# Designing a minibinder for a bacterial HDOD domain-containing protein

Target, an HDOD domain-containing protein: MTSASHPDKKGEALKQQRLRMLEDIAEEMSGEVVFPTSFDAVLRVRDAMRDPDISVSRLVALMRGEPLICARLIHLANSVSQGATRKVRDVDGAIKRLGMNSVRKAALAVALNQLVRAKELVRFKQLSDQLWAHSLHAAAAAEVIARELEPRIAADEALFAGLVHDLGAFYMLYRAAQYEELRERPDTVRHLIAQWHESIGESLLFALDLPAEVVDAVRDHDHPRAPLTEPPRDLGEVVYAANILAGAMFEWTGEDADTRQLGALYTGLAEAIEARRQELAHEYAG

Starting binder: SSGNAHLLAASALKLLFDIERKVIEEGATDTDPLREQVEEDLEEYKEEYERIKARLAAGDVSDDEREELKIQKVAYKFQIRMAKKALRFLDSL

Predicted starting complex, target first:
Amino acid sequence: MTSASHPDKKGEALKQQRLRMLEDIAEEMSGEVVFPTSFDAVLRVRDAMRDPDISVSRLVALMRGEPLICARLIHLANSVSQGATRKVRDVDGAIKRLGMNSVRKAALAVALNQLVRAKELVRFKQLSDQLWAHSLHAAAAAEVIARELEPRIAADEALFAGLVHDLGAFYMLYRAAQYEELRERPDTVRHLIAQWHESIGESLLFALDLPAEVVDAVRDHDHPRAPLTEPPRDLGEVVYAANILAGAMFEWTGEDADTRQLGALYTGLAEAIEARRQELAHEYAG
Amino acid sequence: SSGNAHLLAASALKLLFDIERKVIEEGATDTDPLREQVEEDLEEYKEEYERIKARLAAGDVSDDEREELKIQKVAYKFQIRMAKKALRFLDSL
């Protein structure tokens, strides 16, 4: 296949729609970001948690209509327990064990999974399926890295940061589907995602009120850094390493992940990561 | 509190997209005013970033103030990165 560049004089309509989509996203981020309807619960949770007097009981009330989020929370609460532990059977117990920010995290994880299956993305099904598989792989890698190499970084927080590190790419697929010229050209959309998904995703995490550590952790996750041979110092190093182990440069750039950026502490986790990746794929298939 | 960080991040993206629009769509040929503005913005963002770092290092803030400063620090770091990206785009012309 030829490696011909995208010719501007052939692609004037595409160039204009590319800029229009990016401009529309930027304008909306200054006011009210337009999210897919699968994110409605995420936004309700965000708005509720802006109240400094928010309580567990108010979050439980919000979850009454959200069986998938409830199931995710209960599953997570039972997964993080050690030793002799009572099974958590309801959302109240799950939130009390995990903390109120667990609701925000579970809601977003469910929303991403629902978006991948949404009719709006049917024109991008191959890309969205690949993106979801990568996100699950990065989530598994991040969880294993934190668990094995740095217990001060919560493994469930690492899993979450890995899962959402490409939020910008999911959002760009959603938005591109609204533009006729882009909807018909998935290769063009792939190139736009490669250019912009990191920056847009970080801005979306700000808009969703995610904690500073999570927002910082996804910065420039596809850009090379100094080699990482020691245990991770923070969530950002976890996400960076997890993205490489999950095949960084996922489809967007066509470049293979460079595992030479990682020392043996990380590359030695491959078997555990693969086992965990398969478990996560099962958990989200239902 | 974190709403201010959101607006900082949104303004950074808007600046970057506005510069690309002016060059690509409107055909701007004299980019010196754009570069000068971005360089001024970048220096301001760096000053704010360092001020926040000093506040956090001094440790004379409440827990609530610390959390607010942490998210603002990340927002200014994002603004710095977007300004540098804009300058790299202008340099590639």
């Amino acid at each position: 296949m030829t490696s011909a560049s995208h010719p501007d004089k052939k692609g004037e309509a595409l160039k204009q729609q590319r800029l229009r989509m990016l401009e529309d996203i930027a304008e909306e981020m200054s006011g009210e970001v337009v999210f897919p309807t699968s994110f409605d619960a995420v936004l309700r949770v965000r708005d509720a948690m802006r109240d400094p007097d928010i309580s567990v009981s108010r979050l439980v009330a919000l979850m009454r209509g959200e069986p998938l989020i409830c199931a995710r929370l209960i599953h997570l609460a039972n997964s993080v327990s050690q030793g002799a532990t009572r099974k958590v059977r309801d959302v109240d117990g799950a939130i009390k064990r995990l903390g109120m920010n667990s609701v925000r995290k579970a809601a977003l994880a469910v929303a991403l999974n629902q978006l991948v299956r949404a009719k709006e993305l049917v024109r991008f099904k191959q890309l969205s399926d690949q993106l979801w598989a990568h996100s699950l792989h990065a989530a598994a890698a991040a969880e294993v890295i934190a668990r094995e190499l740095e217990p001060r970084i919560a493994a469930d927080e690492a899993l979450f940061a890995g899962l959402v590190h490409d939020l910008g790419a999911f959002y760009m697929l959603y938005r591109a589907a609204q533009y006729e010229e882009l909807r018909e050209r998935p290769d063009t959309v792939r190139h736009l995602i490669a250019q912009w998904h990191e920056s847009i995703g970080e801005s979306l995490l700000f808009a969703l009120d995610l904690p500073a550590e999570v927002v910082d952790a996804v910065r420039d996750h596809d850009h090379p850094r100094a080699p990482l041979t020691e245990p991770p110092r923070d969530l950002g190093e976890v996400v960076y390493a997890a993205n490489i182990l999950a095949g960084a440069m996922f489809e967007w750039t066509g470049e293979d992940a460079d595992t030479r950026q990682l020392g043996a502490l990380y590359t030695g986790l491959a078997e555990a990561i693969e086992a965990r990746r398969q478990e996560l794929a099962h958990e989200y298939a239902g | 509190s974190s709403g201010n960080a959101h607006l900082l991040a949104a303004s950074a993206l808007k600046l970057l997209f506005d510069i690309e629009r002016k060059v690509i769509e409107e055909g701007a040929t004299d980019t010196d005013p754009l570069r000068e503005q971005v360089e001024e913005d970048l220096e301001e963002y760096k000053e704010e970033y360092e001020r926040i770092k000093a506040r956090l290092a001094a440790g004379d803030v409440s827990d609530d103030e610390r959390e607010e400063l942490k998210i603002q620090k990340v927002a200014y770091k994002f603004q710095i990165r977007m300004a540098k990206k804009a300058l790299r785009f202008l340099d590639s012309l």

All structures and effects on binding described here are computational predictions, not measurements.

## Along binder helix 1

Q: Step 1 makes the binder mutations L13→M and E25→D. Should they improve, impair or maintain binding relative to the reference, meaning the best design so far?

A: They likely impair it severely. In the starting binder, L13 rests against target S199, I200 and S203, and E25 against target L19. The variant has no reliable predicted placement, so its contacts cannot be read and neither mutation can be singled out. The starting binder remains the reference.

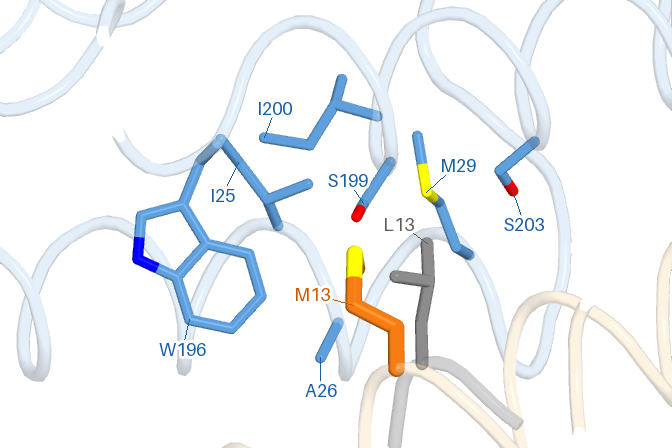
Binder L13→M near target M29, S199, I200 and S203, with the old side chain gray, the new one orange and target residues blue. Here and below, any dashes link polar atoms that lie close in one sampled model; the discussion ignores those that don't recur across predictions.

Q: In step 2, is H6→N expected to reduce binding?

A: Yes, sharply, and it is dropped. Binder H6 hydrogen-bonds to the backbone of target M29 and lies against target F206 and A207. With asparagine, the complex cannot be modelled with confidence. A small amide can form hydrogen bonds too, but probably cannot replace the reach and flat surface of the ring.

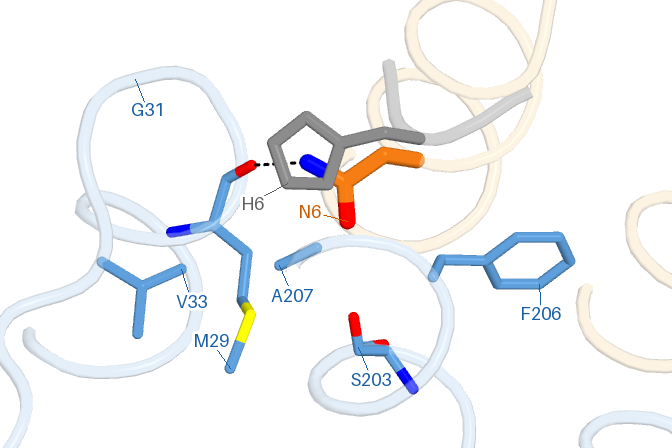
Binder H6→N near target M29, F206 and A207.

Q: Step 3 tries L16→V. Is predicted binding weaker or stronger?

A: Stronger, and this variant becomes the reference. Leucine and valine both touch target W196, while binder R81 loses contact with target R219. The smaller hydrophobic side chain may sit more comfortably beside the bulky tryptophan, but the contacts do not explain the gain.

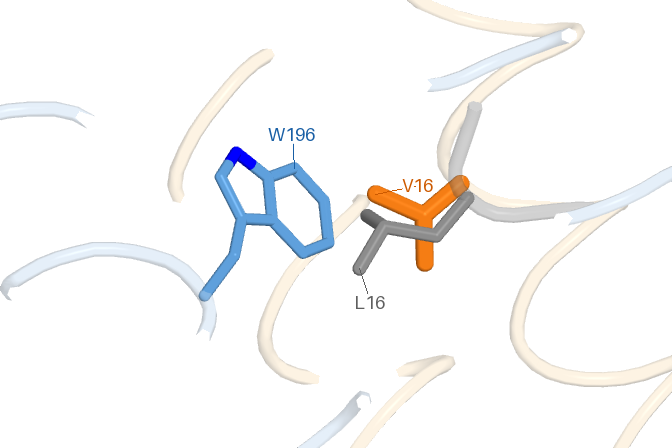
Binder L16→V beside target W196.

## Aromatic and charged contacts on helices 1 and 3

Q: In step 4, does the variant with F78→L and R81→E show enhanced predicted affinity over the reference?

A: No, it is greatly diminished, and neither mutation is kept. On binder helix 3, F78 covers target S199, E202 and F206, while R81 forms salt bridges with target E202 and D220. No dependable binding arrangement emerges for the variant. Glutamate could be repelled by those acidic residues, and leucine offers less surface than a ring, but their effects are not separated here.

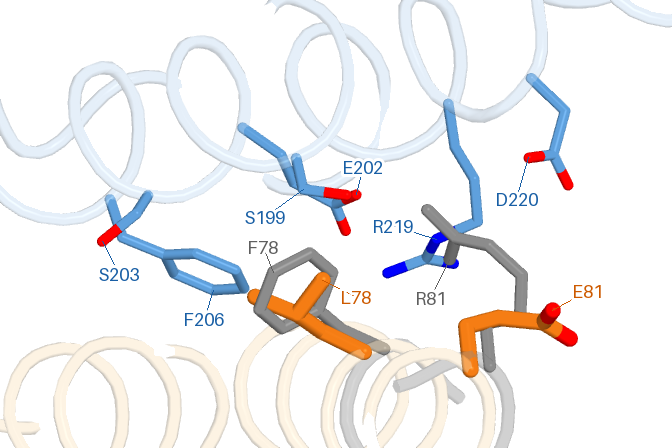
Binder F78→L and R81→E near target S199, E202, F206 and D220.

Q: Would L13→F with E20→Y, in step 5, likely compromise the binder's hold?

A: Yes, the predicted hold weakens, and the reference stands. Binder L13 touches target M29 and S199 in the reference, whereas phenylalanine meets A26, W196 and I200. Binder E20 only grazes target L19 and W196, and tyrosine settles against both. Either ring may be too bulky or rigid for its site, so added contact need not mean a better fit.

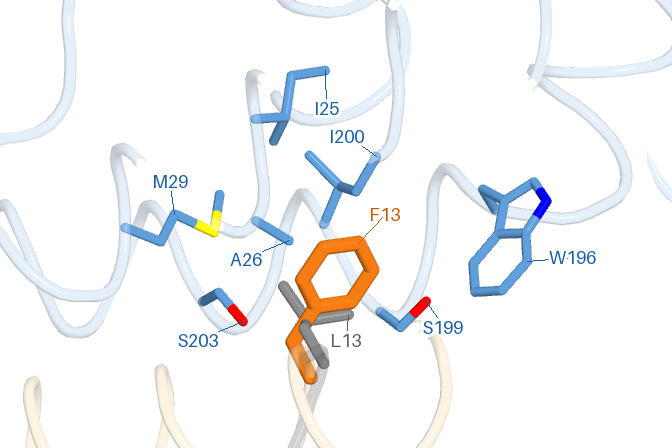
Binder L13→F among target A26, M29, W196, S199 and I200.

Q: For step 6, could you check whether F17→Y is predicted to give the target a stronger partner?

A: No, a weaker one, so phenylalanine stays. Binder F17 nestles among target L22, E23, A26 and W196. Tyrosine keeps the other contacts but loses W196, and binder R21 loses its salt bridge to target E23. The added hydroxyl plausibly suits this largely hydrophobic site poorly and shifts the ring.

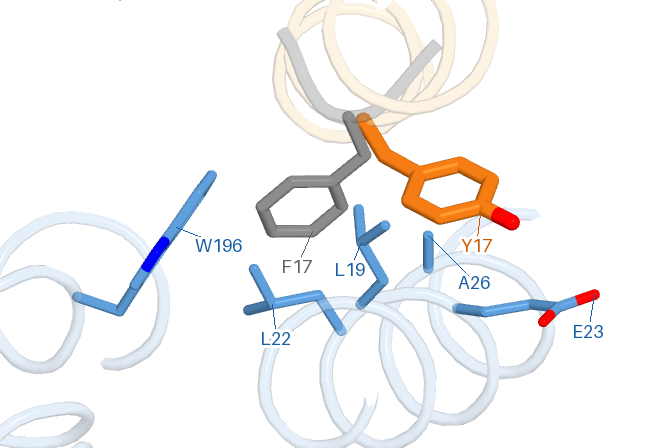
Binder F17→Y among target L22, E23, A26 and W196.

Q: Step 7 combines R21→K and K85→L. Is binding likely to improve, suffer or hold?

A: It likely suffers badly, and both are discarded. Binder K21 preserves arginine's salt bridge to target E23, although binder F17 no longer touches that residue. On helix 3, L85 still leans on target W196 but cannot make lysine's hydrogen bond to the backbone of target Q195. That lost bond is a reasonable suspect, though neither mutation is tested alone.

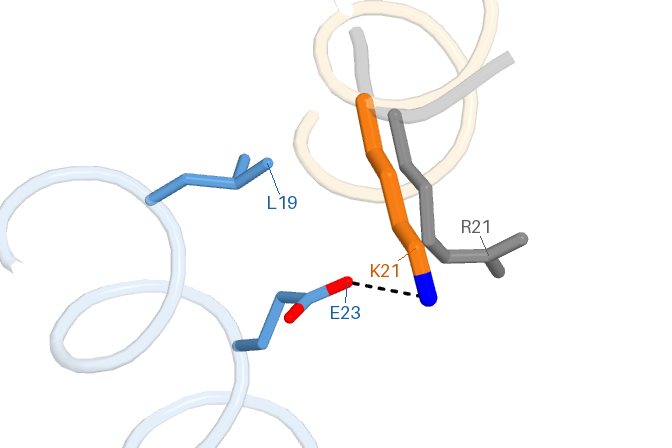
Binder R21→K near target L19 and E23.

Q: In step 8, does R81→F reduce predicted binding?

A: Yes, it does, and arginine is retained. Binder F81 lies against target R219 and D220, and binder V74 gains a backbone hydrogen bond to R219, but the salt bridges to target E202 and D220 disappear. Together with step 4, this suggests that these acidic residues are best met by a positive charge.

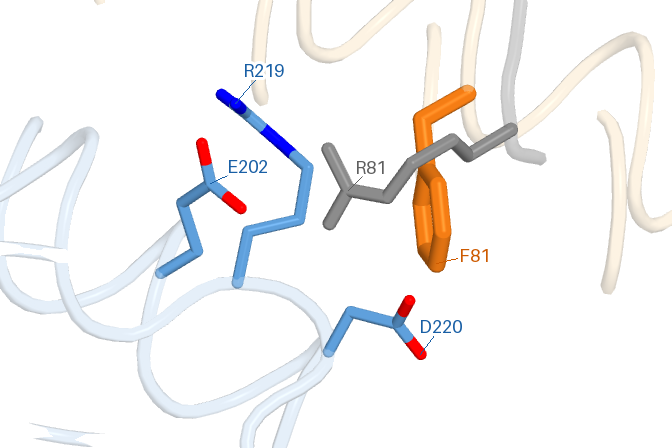
Binder R81→F near target E202, R219 and D220.

## The edges of the interface

Q: Step 9 pairs E20→M with I24→E. Is the binder expected to bind more weakly or more strongly?

A: More strongly, and both mutations join V16 in the new reference. Where binder E20 only brushes target L19 and W196, methionine packs against them, as suits a flexible nonpolar chain. Binder I24 hardly reaches target K15 and R18, whereas glutamate rests on K15 and hydrogen-bonds to target Q16, despite the like charge of target E12 nearby.

Binder R21 also gains a hydrogen bond to Q16, while coming close to the positive target R20, and binder E25 leaves L19. The predicted gain belongs to the pair, since neither mutation is isolated.

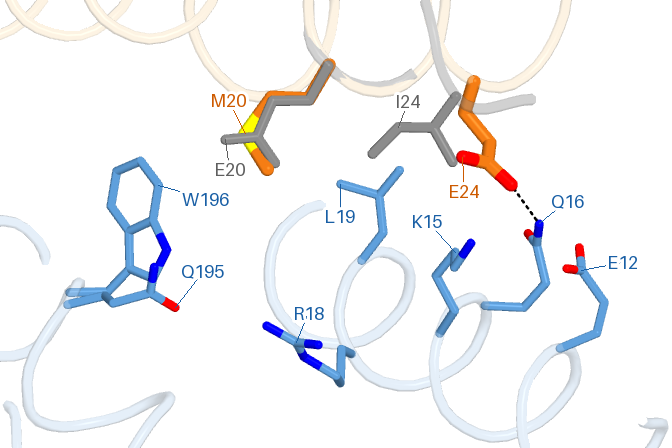
Binder I24→E and E20→M near target E12, K15, Q16, L19 and W196.

Q: In step 10, does R88→K enhance computed affinity over the reference?

A: No, it is comparable, and the reference is unchanged. Neither side chain at this helix 3 position makes a lasting contact with the target, which probably explains why exchanging one positive residue for another matters little.

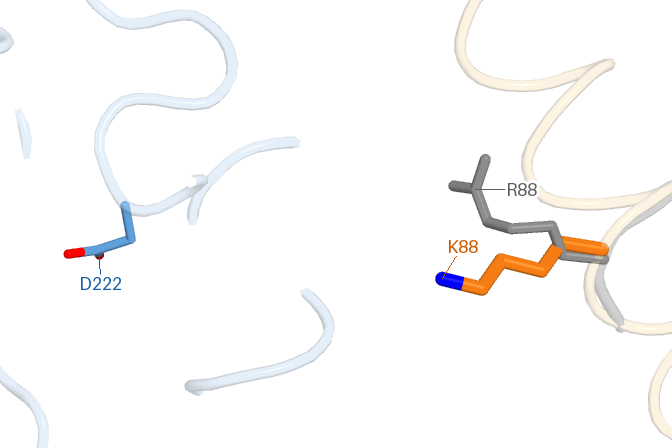
Binder R88→K with target D222.

Q: Would step 11, with E24→D and K70→R, likely loosen the binder's grip?

A: Unlikely; the predicted grip stays about the same, and neither mutation is adopted. Binder D24 keeps the hydrogen bond to target Q16, remains near E12 and forms a salt bridge with K15. On helix 3, R70 gives up lysine's salt bridge to target E213 and only skims A212. Binder S2 gains a hydrogen bond to target D209. These changes may offset one another, or each may be minor.

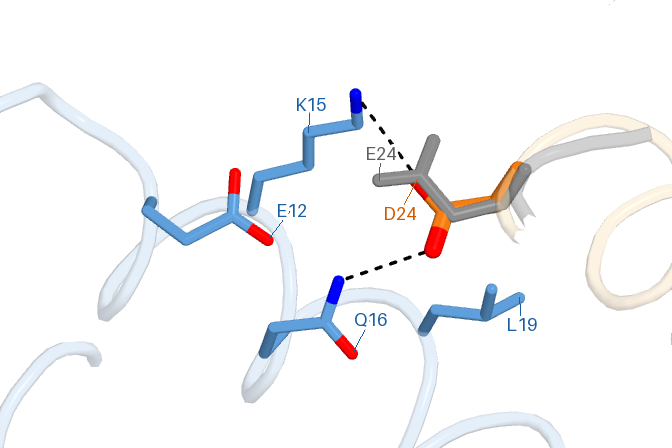
Binder E24→D near target E12, K15 and Q16.

## Around target S203 and F206

Q: For step 12, can you check whether K70→W with F78→Q makes a stronger predicted partner than the reference?

A: No, a far weaker one, and it is set aside. Binder W70 touches target A212 in place of the salt bridge to E213. Binder Q78 hydrogen-bonds to target S203 and the S199 backbone and still meets E202, but loses F206. Binder I71 also lets go of F206 and A212, and L13 of S203.

Step 11 loses the same salt bridge without an overall penalty, which points toward the lost hydrophobic packing here. The bulk of tryptophan could also contribute.

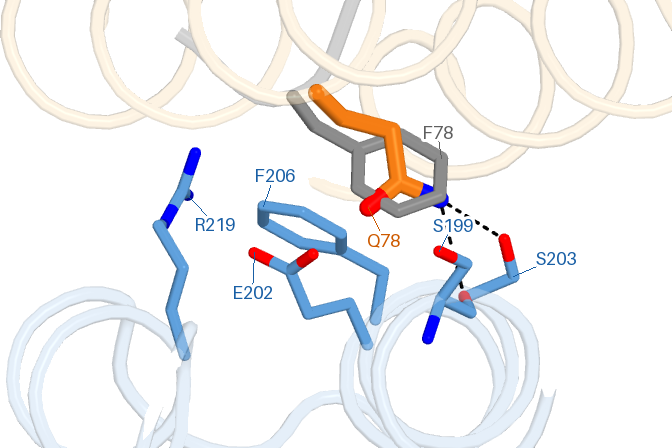
Binder F78→Q near target S199, E202, S203 and F206.

Q: Step 13 introduces A5→I and A9→P. Should they improve, impair or maintain predicted binding?

A: They likely impair it heavily, so both alanines stay. In the reference, these small helix 1 residues sit against target F206. Binder I5 scarcely touches that ring, while P9 contacts both it and S203. Binder L13, I71 and V74 lose target S203, A212 and D216, respectively. Proline lacks the backbone NH that a helix needs and isoleucine may crowd the site, so either could disturb the fit.

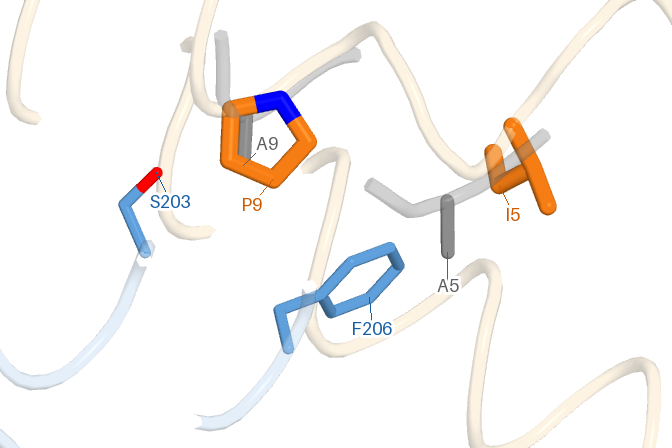
Binder A9→P and A5→I near target S203 and F206.

Q: In step 14, are I71→V and F78→Y expected to reduce binding?

A: No, predicted binding holds about level, and the reference is kept. Binder V71 touches target F206 and A212 just as isoleucine does. Binder Y78 preserves the ring's contacts with target S199, E202 and F206 and adds a hydrogen bond to the S199 backbone. Meanwhile, binder L13 shifts from target S199 and S203 to A26. Unlike position 17, this site seems to accommodate a hydroxyl, perhaps because a polar partner is within reach.

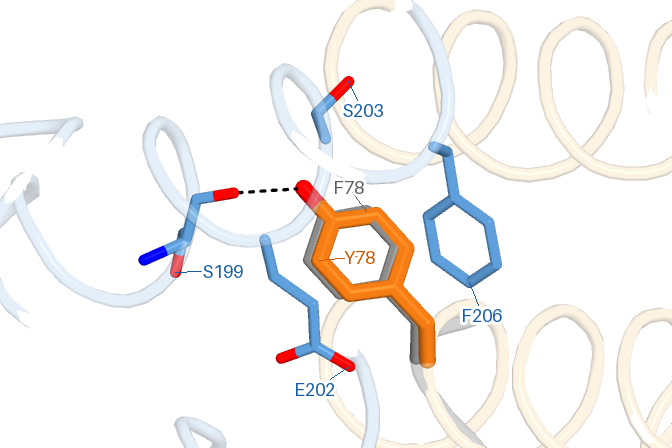
Binder F78→Y near target S199, E202 and F206.

## What this target wants from a binder

The best design is the step 9 reference, which carries L16→V, E20→M and I24→E. It has a confidently modelled interface and is predicted to bind far better than the starting binder.

Its sequence is: SSGNAHLLAASALKLVFDIMRKVEEEGATDTDPLREQVEEDLEEYKEEYERIKARLAAGDVSDDEREELKIQKVAYKFQIRMAKKALRFLDSL

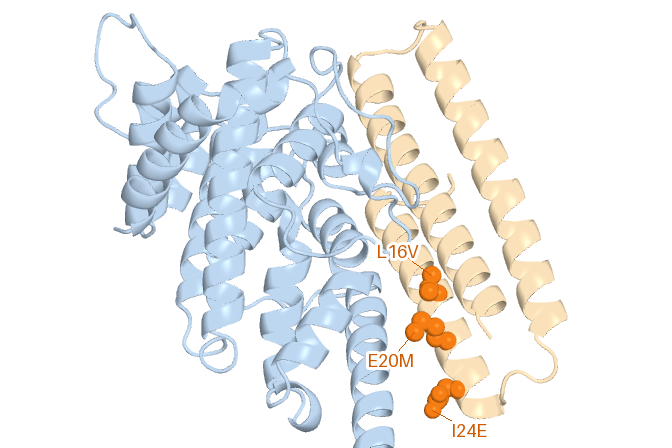
The whole final complex, with the target pale blue, the binder pale orange and the side chains that differ from the start as orange spheres.

The predictions favor close packing around target F206 and W196. At F206, the binder uses small A5 and A9, the ring of H6, a branched aliphatic residue at 71, and phenylalanine or tyrosine at 78. Around W196, the favored binder residues are valine at 16 and phenylalanine at 17, with leucine nearby at 13. Methionine at 20 is favored in combination with an acidic residue at 24, which faces target K15 and Q16.

Among polar contacts, the predictions favor keeping binder R81 opposite target E202, R21 beside target E23, and K85 within reach of the Q195 backbone. Binder position 88 accepts either arginine or lysine.

On their own, asparagine at binder position 6, tyrosine at 17 and phenylalanine at 81 each weaken predicted binding. Evidence from paired mutations is less certain, but it argues against proline within helix 1, larger side chains at 5 and 13, a nonaromatic residue at 78, a negative charge at 81 and a nonpolar residue at 85.